The target was RelE from Coriobacteriaceae, the toxin of a bacterial toxin-antitoxin pair, or addiction module. The site was a mostly helical surface bordered by a strand, where hydrophobic side chains lay among acidic and basic ones.

The target sequence: MAYKLEILESARRDEEDIVRYLARDAGSPAAALKFMDELDARAHSIQLSPFSRPLCLDASLAEAGYRSFAIMSYVVLYLVKEDTVYIARIFHQRQDYAGYVYVDESN

The binder was a nanobody, starting from this sequence: QLQLVESGGGLVQAGGSLRLSCTASGLTFESGWFRQGPGKEREFVASIRWSGGITWYVDSVKGRFTISRDNAKNTLYLQMNSLKSEDTAVYYCAAVDLSGRFKYSHWGKGTRVTVSS

The predicted pose of the binder on its target:
């Protein structure tokens, strides 16, 4: 059986902000749609093989169990807990995001 | 402003099938179906991401209902099979757009489904 997939509210807010930026501010609805499609495709792939990605290189994130994958210029952080994959945050790849990751696991 | 219009409701015998449709006037990120049965609160039925590849269902409909979307037509579907009397409800289409913060902010007026024994 595949793991369950959850997209946390924090990641949904990150996604919304990125899509809004791409579609409206950058003037590229096509890039926004591509981002959404690639995010969902990769999240599904992770759901099937949640441990296929290594733990993050950052020691704090690794200790907390975070793994990542890239979509376009963005890094998606996820956590596997019990039978569920949690998509937790999405940051731009040039952002120093290690100190800004917070996940409410009671979701 | 985003508009959602449902169709496909009606009267059907238990064990039968119906296909609901919901046409949107613009782009949606996540879309779903909710229902409200007689004397009950509105409940989640199913949802689907823009890509069509990630879906969620309430347990009572898993294996019987299938949500899908055709983005070329801005249309959301709910295929309902093996219908039971407890599926009798008004079915509402709902969507999240660019202005919605993770919440379903747009709703159709609903389409009635009645399952007779």
């Amino acid at each position: 059986m595949a793991y369950k997939l959850e997209i946390l509210e924090s990641a949904r807010r990150d996604e919304e902000d990125i899509v809004r930026y791409l579609a409206r501010d950058a003037g590229s609805p096509a890039a926004a749609l591509k981002f959404m499609d690639e995010l969902d495709a990769r999240a599904h792939s992770i759901q099937l093989s949640p441990f296929s990605r290594p733990l993050c290189l950052d020691a704090s994130l690794a200790e907390a169990g975070y793994r990542s994958f890239a979509i376009m210029s963005y890094v998606v952080l996820y956590l596997v807990k019990e039978d569920t994959v949690y998509i937790a945050r999405i940051f731009h790849q040039r952002q120093d995001y290690a100190g800004y990751v917070y996940v409410d696991e009671s979701n | 402003q985003l508009q959602l219009v449902e169709s496909g409701g009606g009267l059907v015998q238990a064990g039968g099938s119906l296909r609901l449709s919901c046409t949107a006037s613009g782009l949606t990120f996540e879309s779903g179906w909710f229902r409200q049965g007689p004397g009950k609160e509105r409940e989640f039925v199913a949802s689907i991401r823009w890509s069509g590849g990630i879906t969620w269902y309430v347990d009572s409909v898993k294996g019987r209902f299938t949500i899908s979307r055709d983005n070329a037509k801005n249309t959301l579907y709910l295929q309902m099979n093996s219908l039971k009397s407890e599926d009798t409800a008004v079915y509402y289409c709902a969507a999240v757009d660019l202005s919605g913060r993770f919440k379903y902010s747009h709703w159709g007026k609903g389409t009635r489904v009645t399952v007779s024994s």

Every structure and outcome here reflects a computer model's opinion of the interface, not an experiment. Residues are numbered sequentially along each chain, without an antibody numbering scheme.

In the starting model, the nanobody's F29 and W50 covered a hydrophobic patch formed by the target's V19, L33 and M36. Its R49, S51 and I54 gathered around the target's D40, while its W56 reached the strand. Each candidate was made from the best design so far, the incumbent, and compared with it. Substitutions were carried forward only when a candidate became the new incumbent.

The first candidate changed S to Y at position 51, and it ranked worse. The serine had rested against the target's D40 and formed a hydrogen bond with it. Tyrosine also has a hydroxyl, but holds it at the end of a large ring, probably too far out for so close a partner. The candidate could not be placed reliably on the target, so its new contacts were unknown.

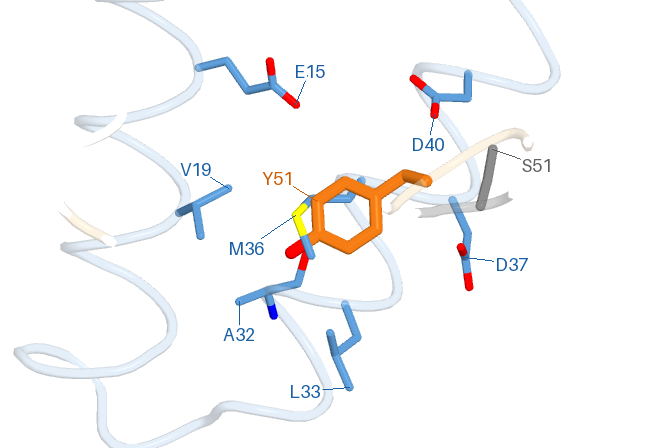
S to Y at position 51, overlaid on the incumbent's pose, with the old side chain gray, the new one orange and target residues, including M36, D37 and D40, blue. Throughout, dashed lines are the polar contacts of just the one model drawn; the description keeps to bonds found in a majority of the models.

Changing E to R at position 30 was predicted to be harmful. The glutamate had formed a salt bridge with the target's R12, and the candidate had no dependable pose. A likely explanation is that reversing the charge exchanged an attraction for repulsion between arginines.

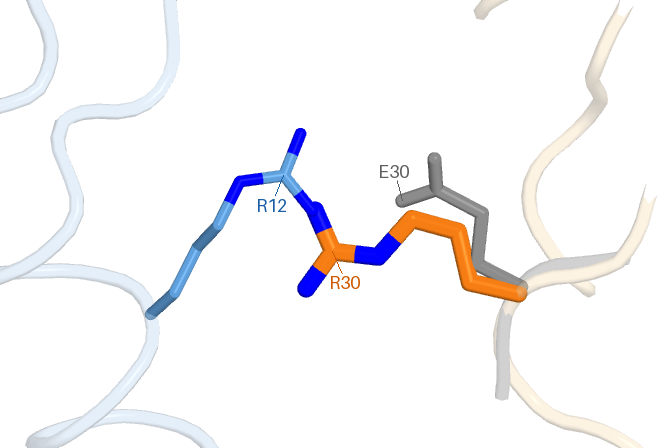
E to R at position 30, overlaid on the incumbent's pose beside the target's R12.

The next candidate combined L to S at position 98 with R to H at position 101 and scored below the incumbent. The leucine had only grazed the target's E16, V19 and R20, as the arginine had its R13 and E16. With both replaced, the nanobody's placement became uncertain. Such faint contacts did not explain the loss, and neither substitution could be singled out.

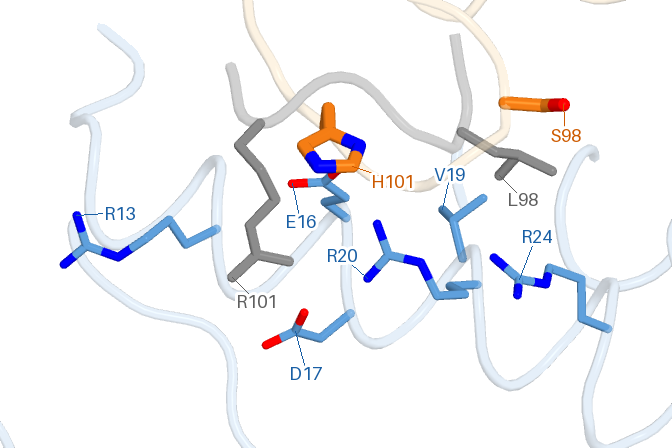
L to S at position 98 and R to H at position 101, overlaid on the incumbent's pose near the target's R13, E16, V19 and R20.

On its own, R to Y at position 101 was predicted to be harmless, ranking about level with the incumbent. The tyrosine made a backbone hydrogen bond to the target's E16, and the nanobody's L98 settled against the target's V19. These added contacts brought no clear advantage, so the substitution was not kept.

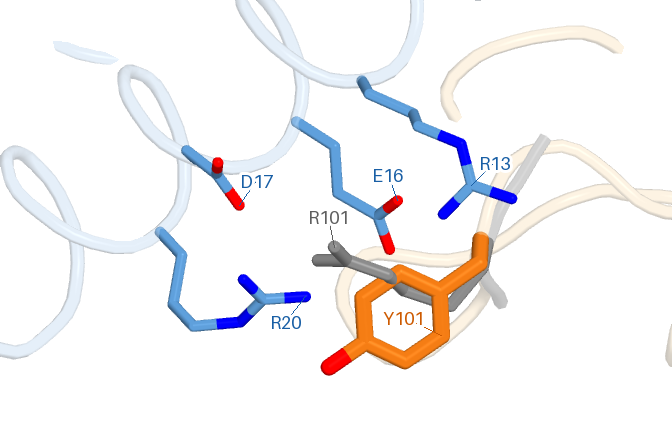
R to Y at position 101, with the target's R13, E16, D17 and R20.

Pairing that same R to Y at position 101 with I to T at position 54 gave a candidate that ranked worse. No trustworthy pose emerged. Since the tyrosine alone had been tolerated, suspicion fell on position 54, where isoleucine had packed against the target's L5 and D40. Threonine is smaller and more polar, and would probably cover the target's leucine less well.

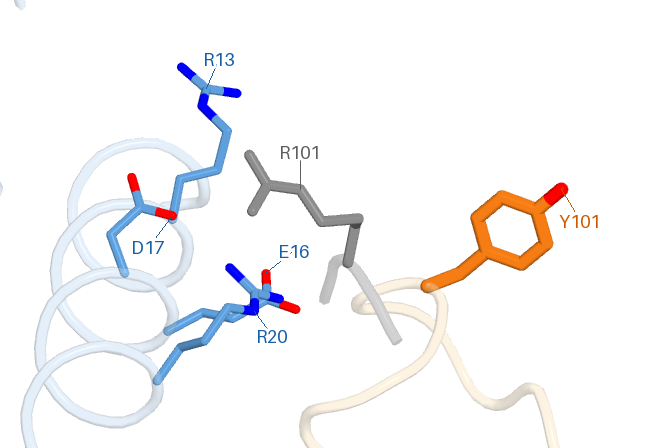
R to Y at position 101, overlaid on the incumbent's pose near the target's R13, E16, D17 and R20.

Substituting S to T at position 99 left the ranking essentially unchanged. The serine had brushed the target's E16, whereas the threonine brushed its R20 and R24. Elsewhere, the nanobody's W56 gained packing against the target's I7, and its F102 gained a backbone hydrogen bond to E16. The starting design nevertheless remained the incumbent.

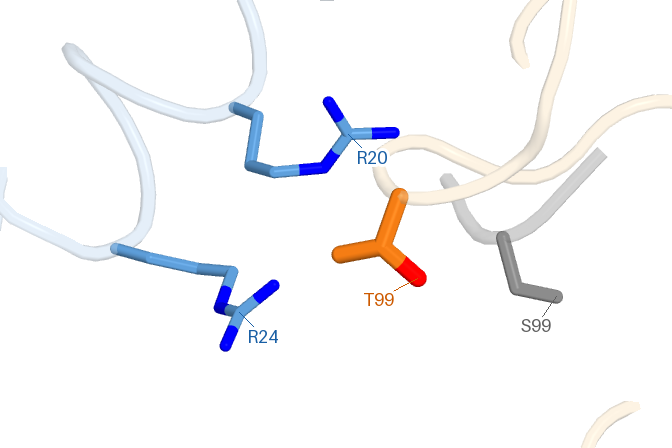
S to T at position 99, with the target's R20 and R24.

Together, L to R at position 27 and R to N at position 49 were expected to hurt. The leucine had made only glancing contact with the target's L33. The arginine at 49 had packed against the target's I7 and D40 and formed salt bridges with E15 and D40, despite lying near the like charge of R12. A short, neutral asparagine could not replace those bridges. That was a plausible cause, but the substitutions came together and the new pose was unresolved.

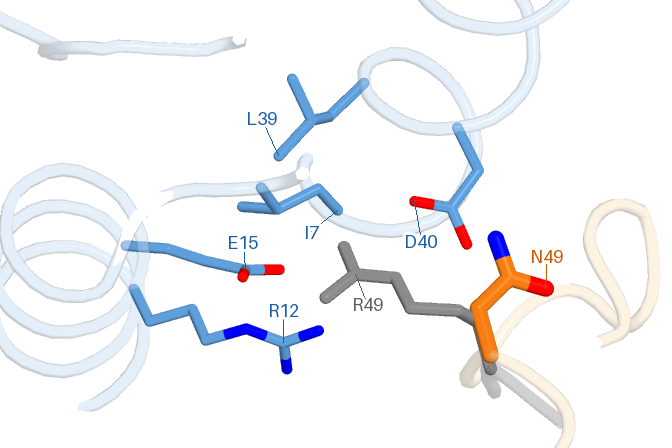
R to N at position 49, overlaid on the incumbent's pose among the target's I7, R12, E15 and D40.

With F to G at position 102, the candidate ranked far better and became the incumbent. The phenylalanine had lain against the target's E9 and R12. Glycine gave up that packing and made a backbone hydrogen bond to the target's E16, as did the neighboring R101. The nanobody's F29 also gained packing against the target's E15, and its L98 against V19. Removing the ring, and adding glycine's flexibility, may have let this loop fit the helix more closely.

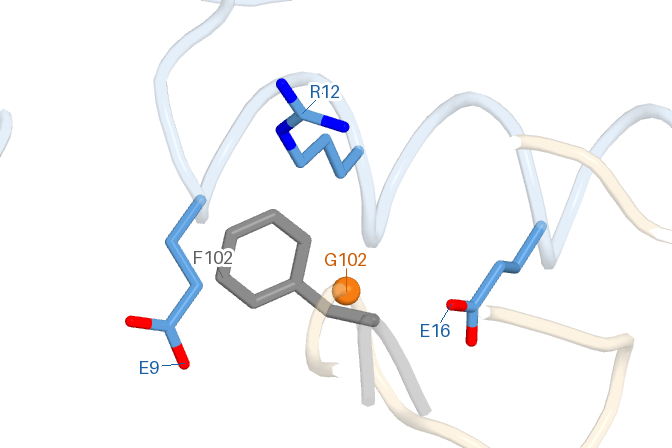
F to G at position 102, with the target's E9, R12 and E16.

On this new background, S to A at position 51 scored far below the incumbent. Alanine is serine without its hydroxyl, so its side chain could not keep the hydrogen bond to the target's D40. The model found no convincing placement for the candidate, suggesting that this small polar group helped to position the nanobody.

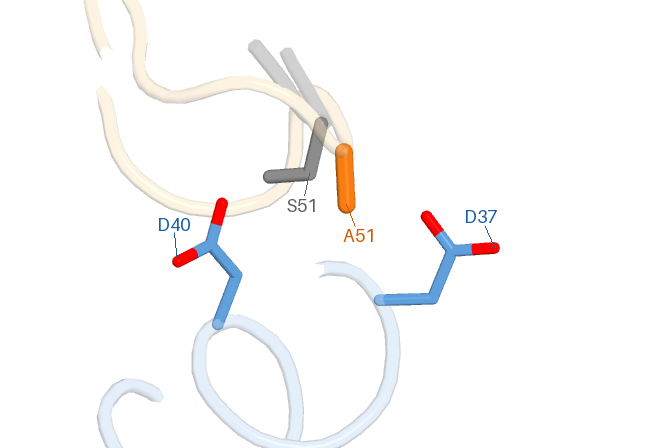
S to A at position 51, with the target's D37 and D40.

A change from R to Q at position 101 was predicted to be neutral and was not carried forward. The arginine had made backbone hydrogen bonds to the target's R13 and E16. Glutamine kept the bond to E16 and packed against R13. A position working mainly through its backbone can accept different side chains, which may also explain the earlier tolerance of tyrosine.

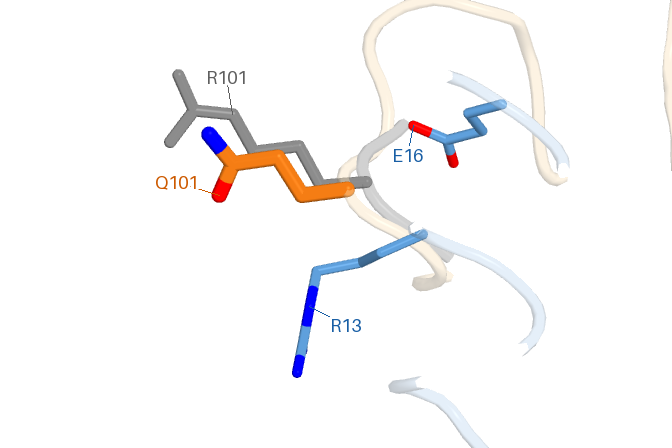
R to Q at position 101, with the target's R13 and E16.

Going from W to Y at position 56 was expected to hurt a great deal. Tryptophan had formed a hydrogen bond with the backbone of the target's L5, whereas tyrosine merely skimmed I7 and R12. The nanobody's K103 also lost its packing and salt bridge with the target's E9, although its L27 gained contact with L33. Tyrosine's hydroxyl apparently could not stand in for tryptophan's ring NH, which presents its hydrogen at a different distance and angle.

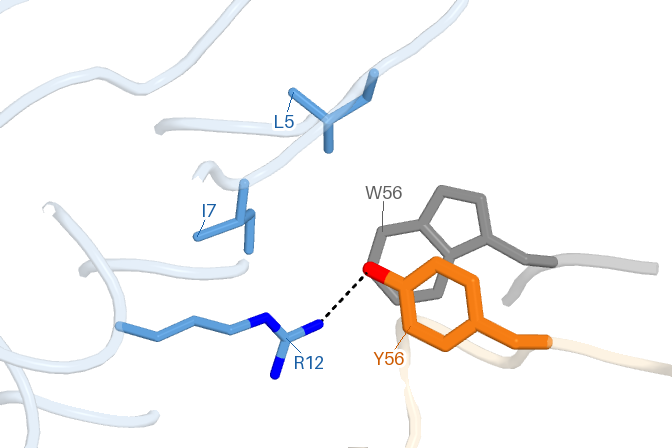
W to Y at position 56, with the target's L5, I7 and R12.

The candidate with G to I at position 53 scored far above the incumbent and replaced it, keeping G102. Glycine had scarcely reached the target's H44, while isoleucine packed against its D40 and A41. The added side chain probably filled unused space along the helix, where alanine's methyl group and the carbon portion of aspartate offered a surface for hydrophobic contact.

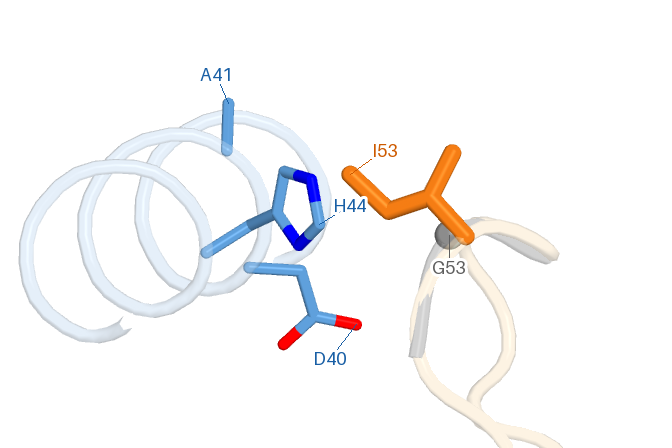
G to I at position 53, with the target's D40, A41 and H44.

Next came R to H at position 49, which ranked far worse. Arginine had been lying against the target's I7 and bridging to its acidic E15 and D40; with histidine, the pose was in doubt. Histidine is shorter and mostly uncharged at neutral pH. Tested alone this time, the position appeared to need arginine's reach and charge, both of which asparagine had also lacked.

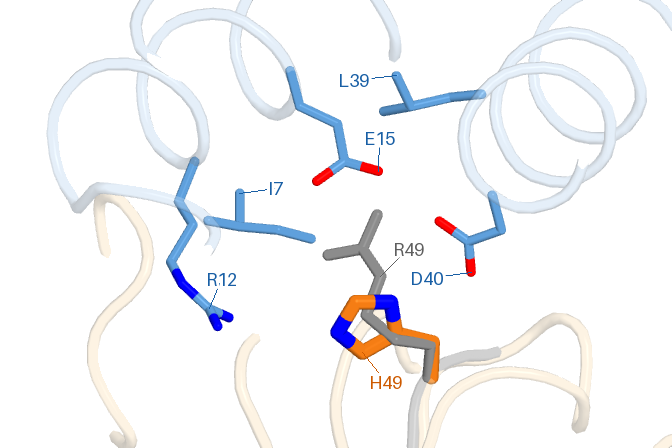
R to H at position 49, overlaid on the incumbent's pose among the target's I7, R12, E15 and D40.

Changing F to S at position 29 was predicted to be harmful. The ring had spread across the target's E15, E16, V19 and M36, but serine retained only a light touch on M36. The nanobody's L27 also lost its packing against M36, and its R101 lost a backbone hydrogen bond to the target's R13. A small polar side chain probably left the hydrophobic patch poorly covered.

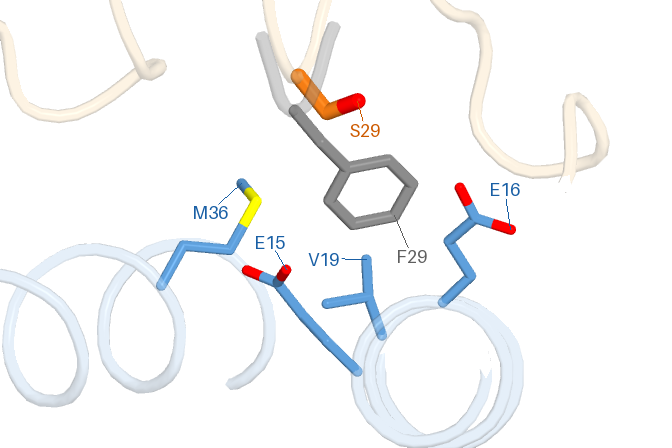
F to S at position 29, with the target's E15, E16, V19 and M36.

A candidate carrying S to M at position 31 and S to G at position 99 ranked better, and both substitutions joined I53 and G102 in the new incumbent. Position 31 had no consistent contact with the target before or after. At position 99, a faint contact with the target's E16 became a backbone hydrogen bond. The nanobody's R101 traded its backbone bond to the target's R13 for packing, while its L98 and G102 lost their backbone bonds to R20 and E16, respectively. Glycine may have allowed a more comfortable loop shape, but an indirect effect of the methionine could not be excluded.

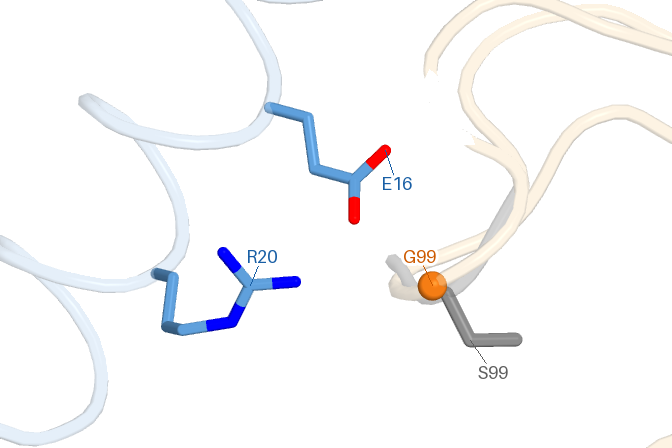
S to G at position 99, with the target's E16 and R20.

Lengthening D to E at position 97 gave a candidate that scored below the incumbent. Aspartate had been only marginally in touch with the target's E16, and glutamate made no lasting contact. The losses appeared elsewhere: the nanobody's L27 and L98 no longer packed against the target's M36 and R20, and its K103 lost the salt bridge with E9. Because the charge was unchanged, the extra length may have disturbed the loop's shape.

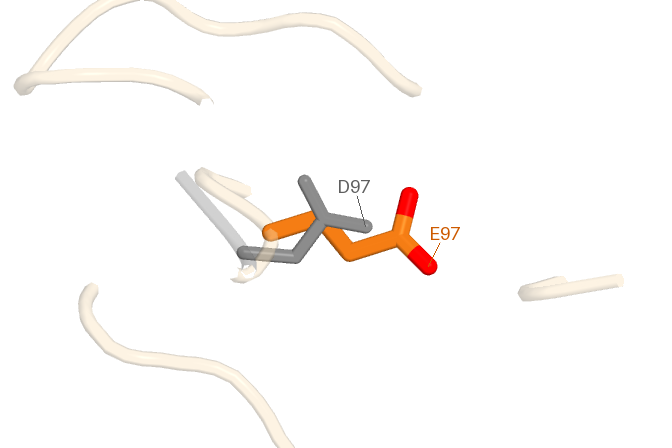
D to E at position 97, with no target residue close enough to be drawn.

The substitution S to T at position 51 was predicted to be very harmful. Threonine kept the hydrogen bond and packing with the target's D40, and added packing against D37. However, the nanobody's I53 shifted from the target's D40 and A41 to H44, its L27 lost its packing against M36, and its R101 approached the like charge of the target's R20. The extra methyl group seemed to unsettle the surrounding fit. Taken with tyrosine and alanine, this suggested a need for both a hydroxyl and very little bulk.

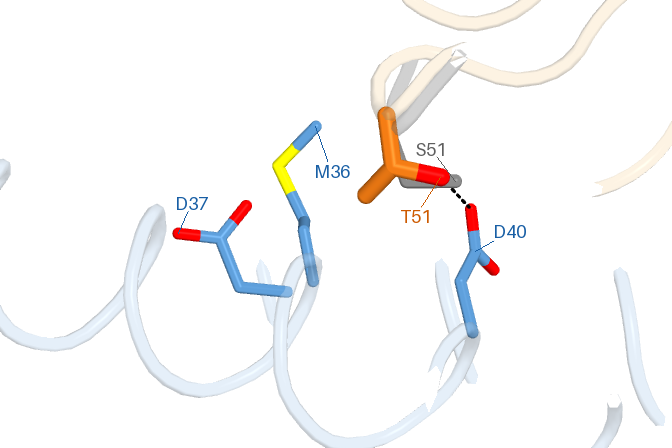
S to T at position 51, with the target's M36, D37 and D40.

Trimming I to V at position 53 ranked worse. Valine lay against the target's H44 instead of its D40 and A41. Both side chains are branched and hydrophobic, so isoleucine's additional carbon probably supplied the reach needed for the better fit.

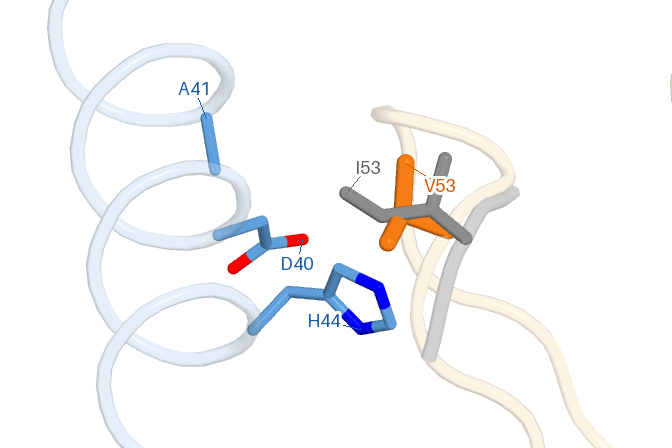
I to V at position 53, with the target's D40, A41 and H44.

The best design overall therefore carried S to M at position 31, G to I at position 53, S to G at position 99 and F to G at position 102. It ranked far better than the start, and its interface was predicted with confidence.

Its sequence: QLQLVESGGGLVQAGGSLRLSCTASGLTFEMGWFRQGPGKEREFVASIRWSGIITWYVDSVKGRFTISRDNAKNTLYLQMNSLKSEDTAVYYCAAVDLGGRGKYSHWGKGTRVTVSS

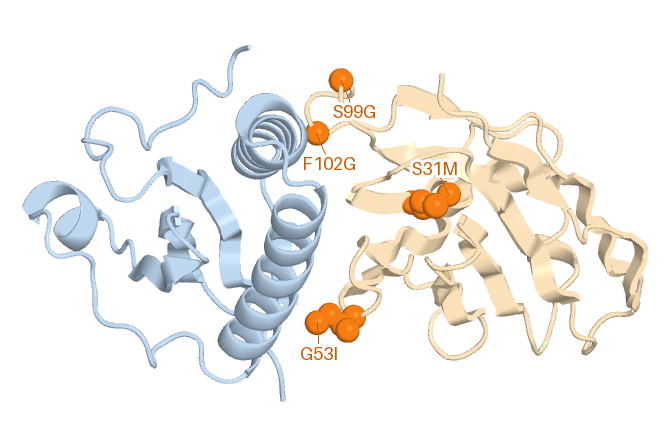
The whole final complex, with the target pale blue, the nanobody pale orange and the side chains that differ from the start shown as orange spheres.

For this target, the predictions favored a binder fitted closely around D40. That meant a long, positive arginine at binder position 49 to reach the target's E15 and D40, a small serine at 51 for the hydrogen bond, and isoleucines at 53 and 54 to cover the surface toward the target's A41 and L5. They also favored phenylalanine at 29 over the target's V19 and M36, tryptophan at 56 against the strand backbone, and glutamate at 30 opposite the target's R12. The binder's W50 and K103 contributed modelled contacts too, but were never varied.

Near the target's E16, the predictions favored a loop making backbone contacts, with glycine at binder position 102 and possibly at 99, while position 101 allowed some choice. They argued against reversing the charge at 30, removing it at 49, shrinking the hydrophobic side chains that covered the helices, or keeping a bulky ring at 102. They also gave little reason to trust a substitution for looking conservative: threonine at 51, valine at 53, tyrosine at 56 and glutamate at 97 all ranked worse than the residues they resembled.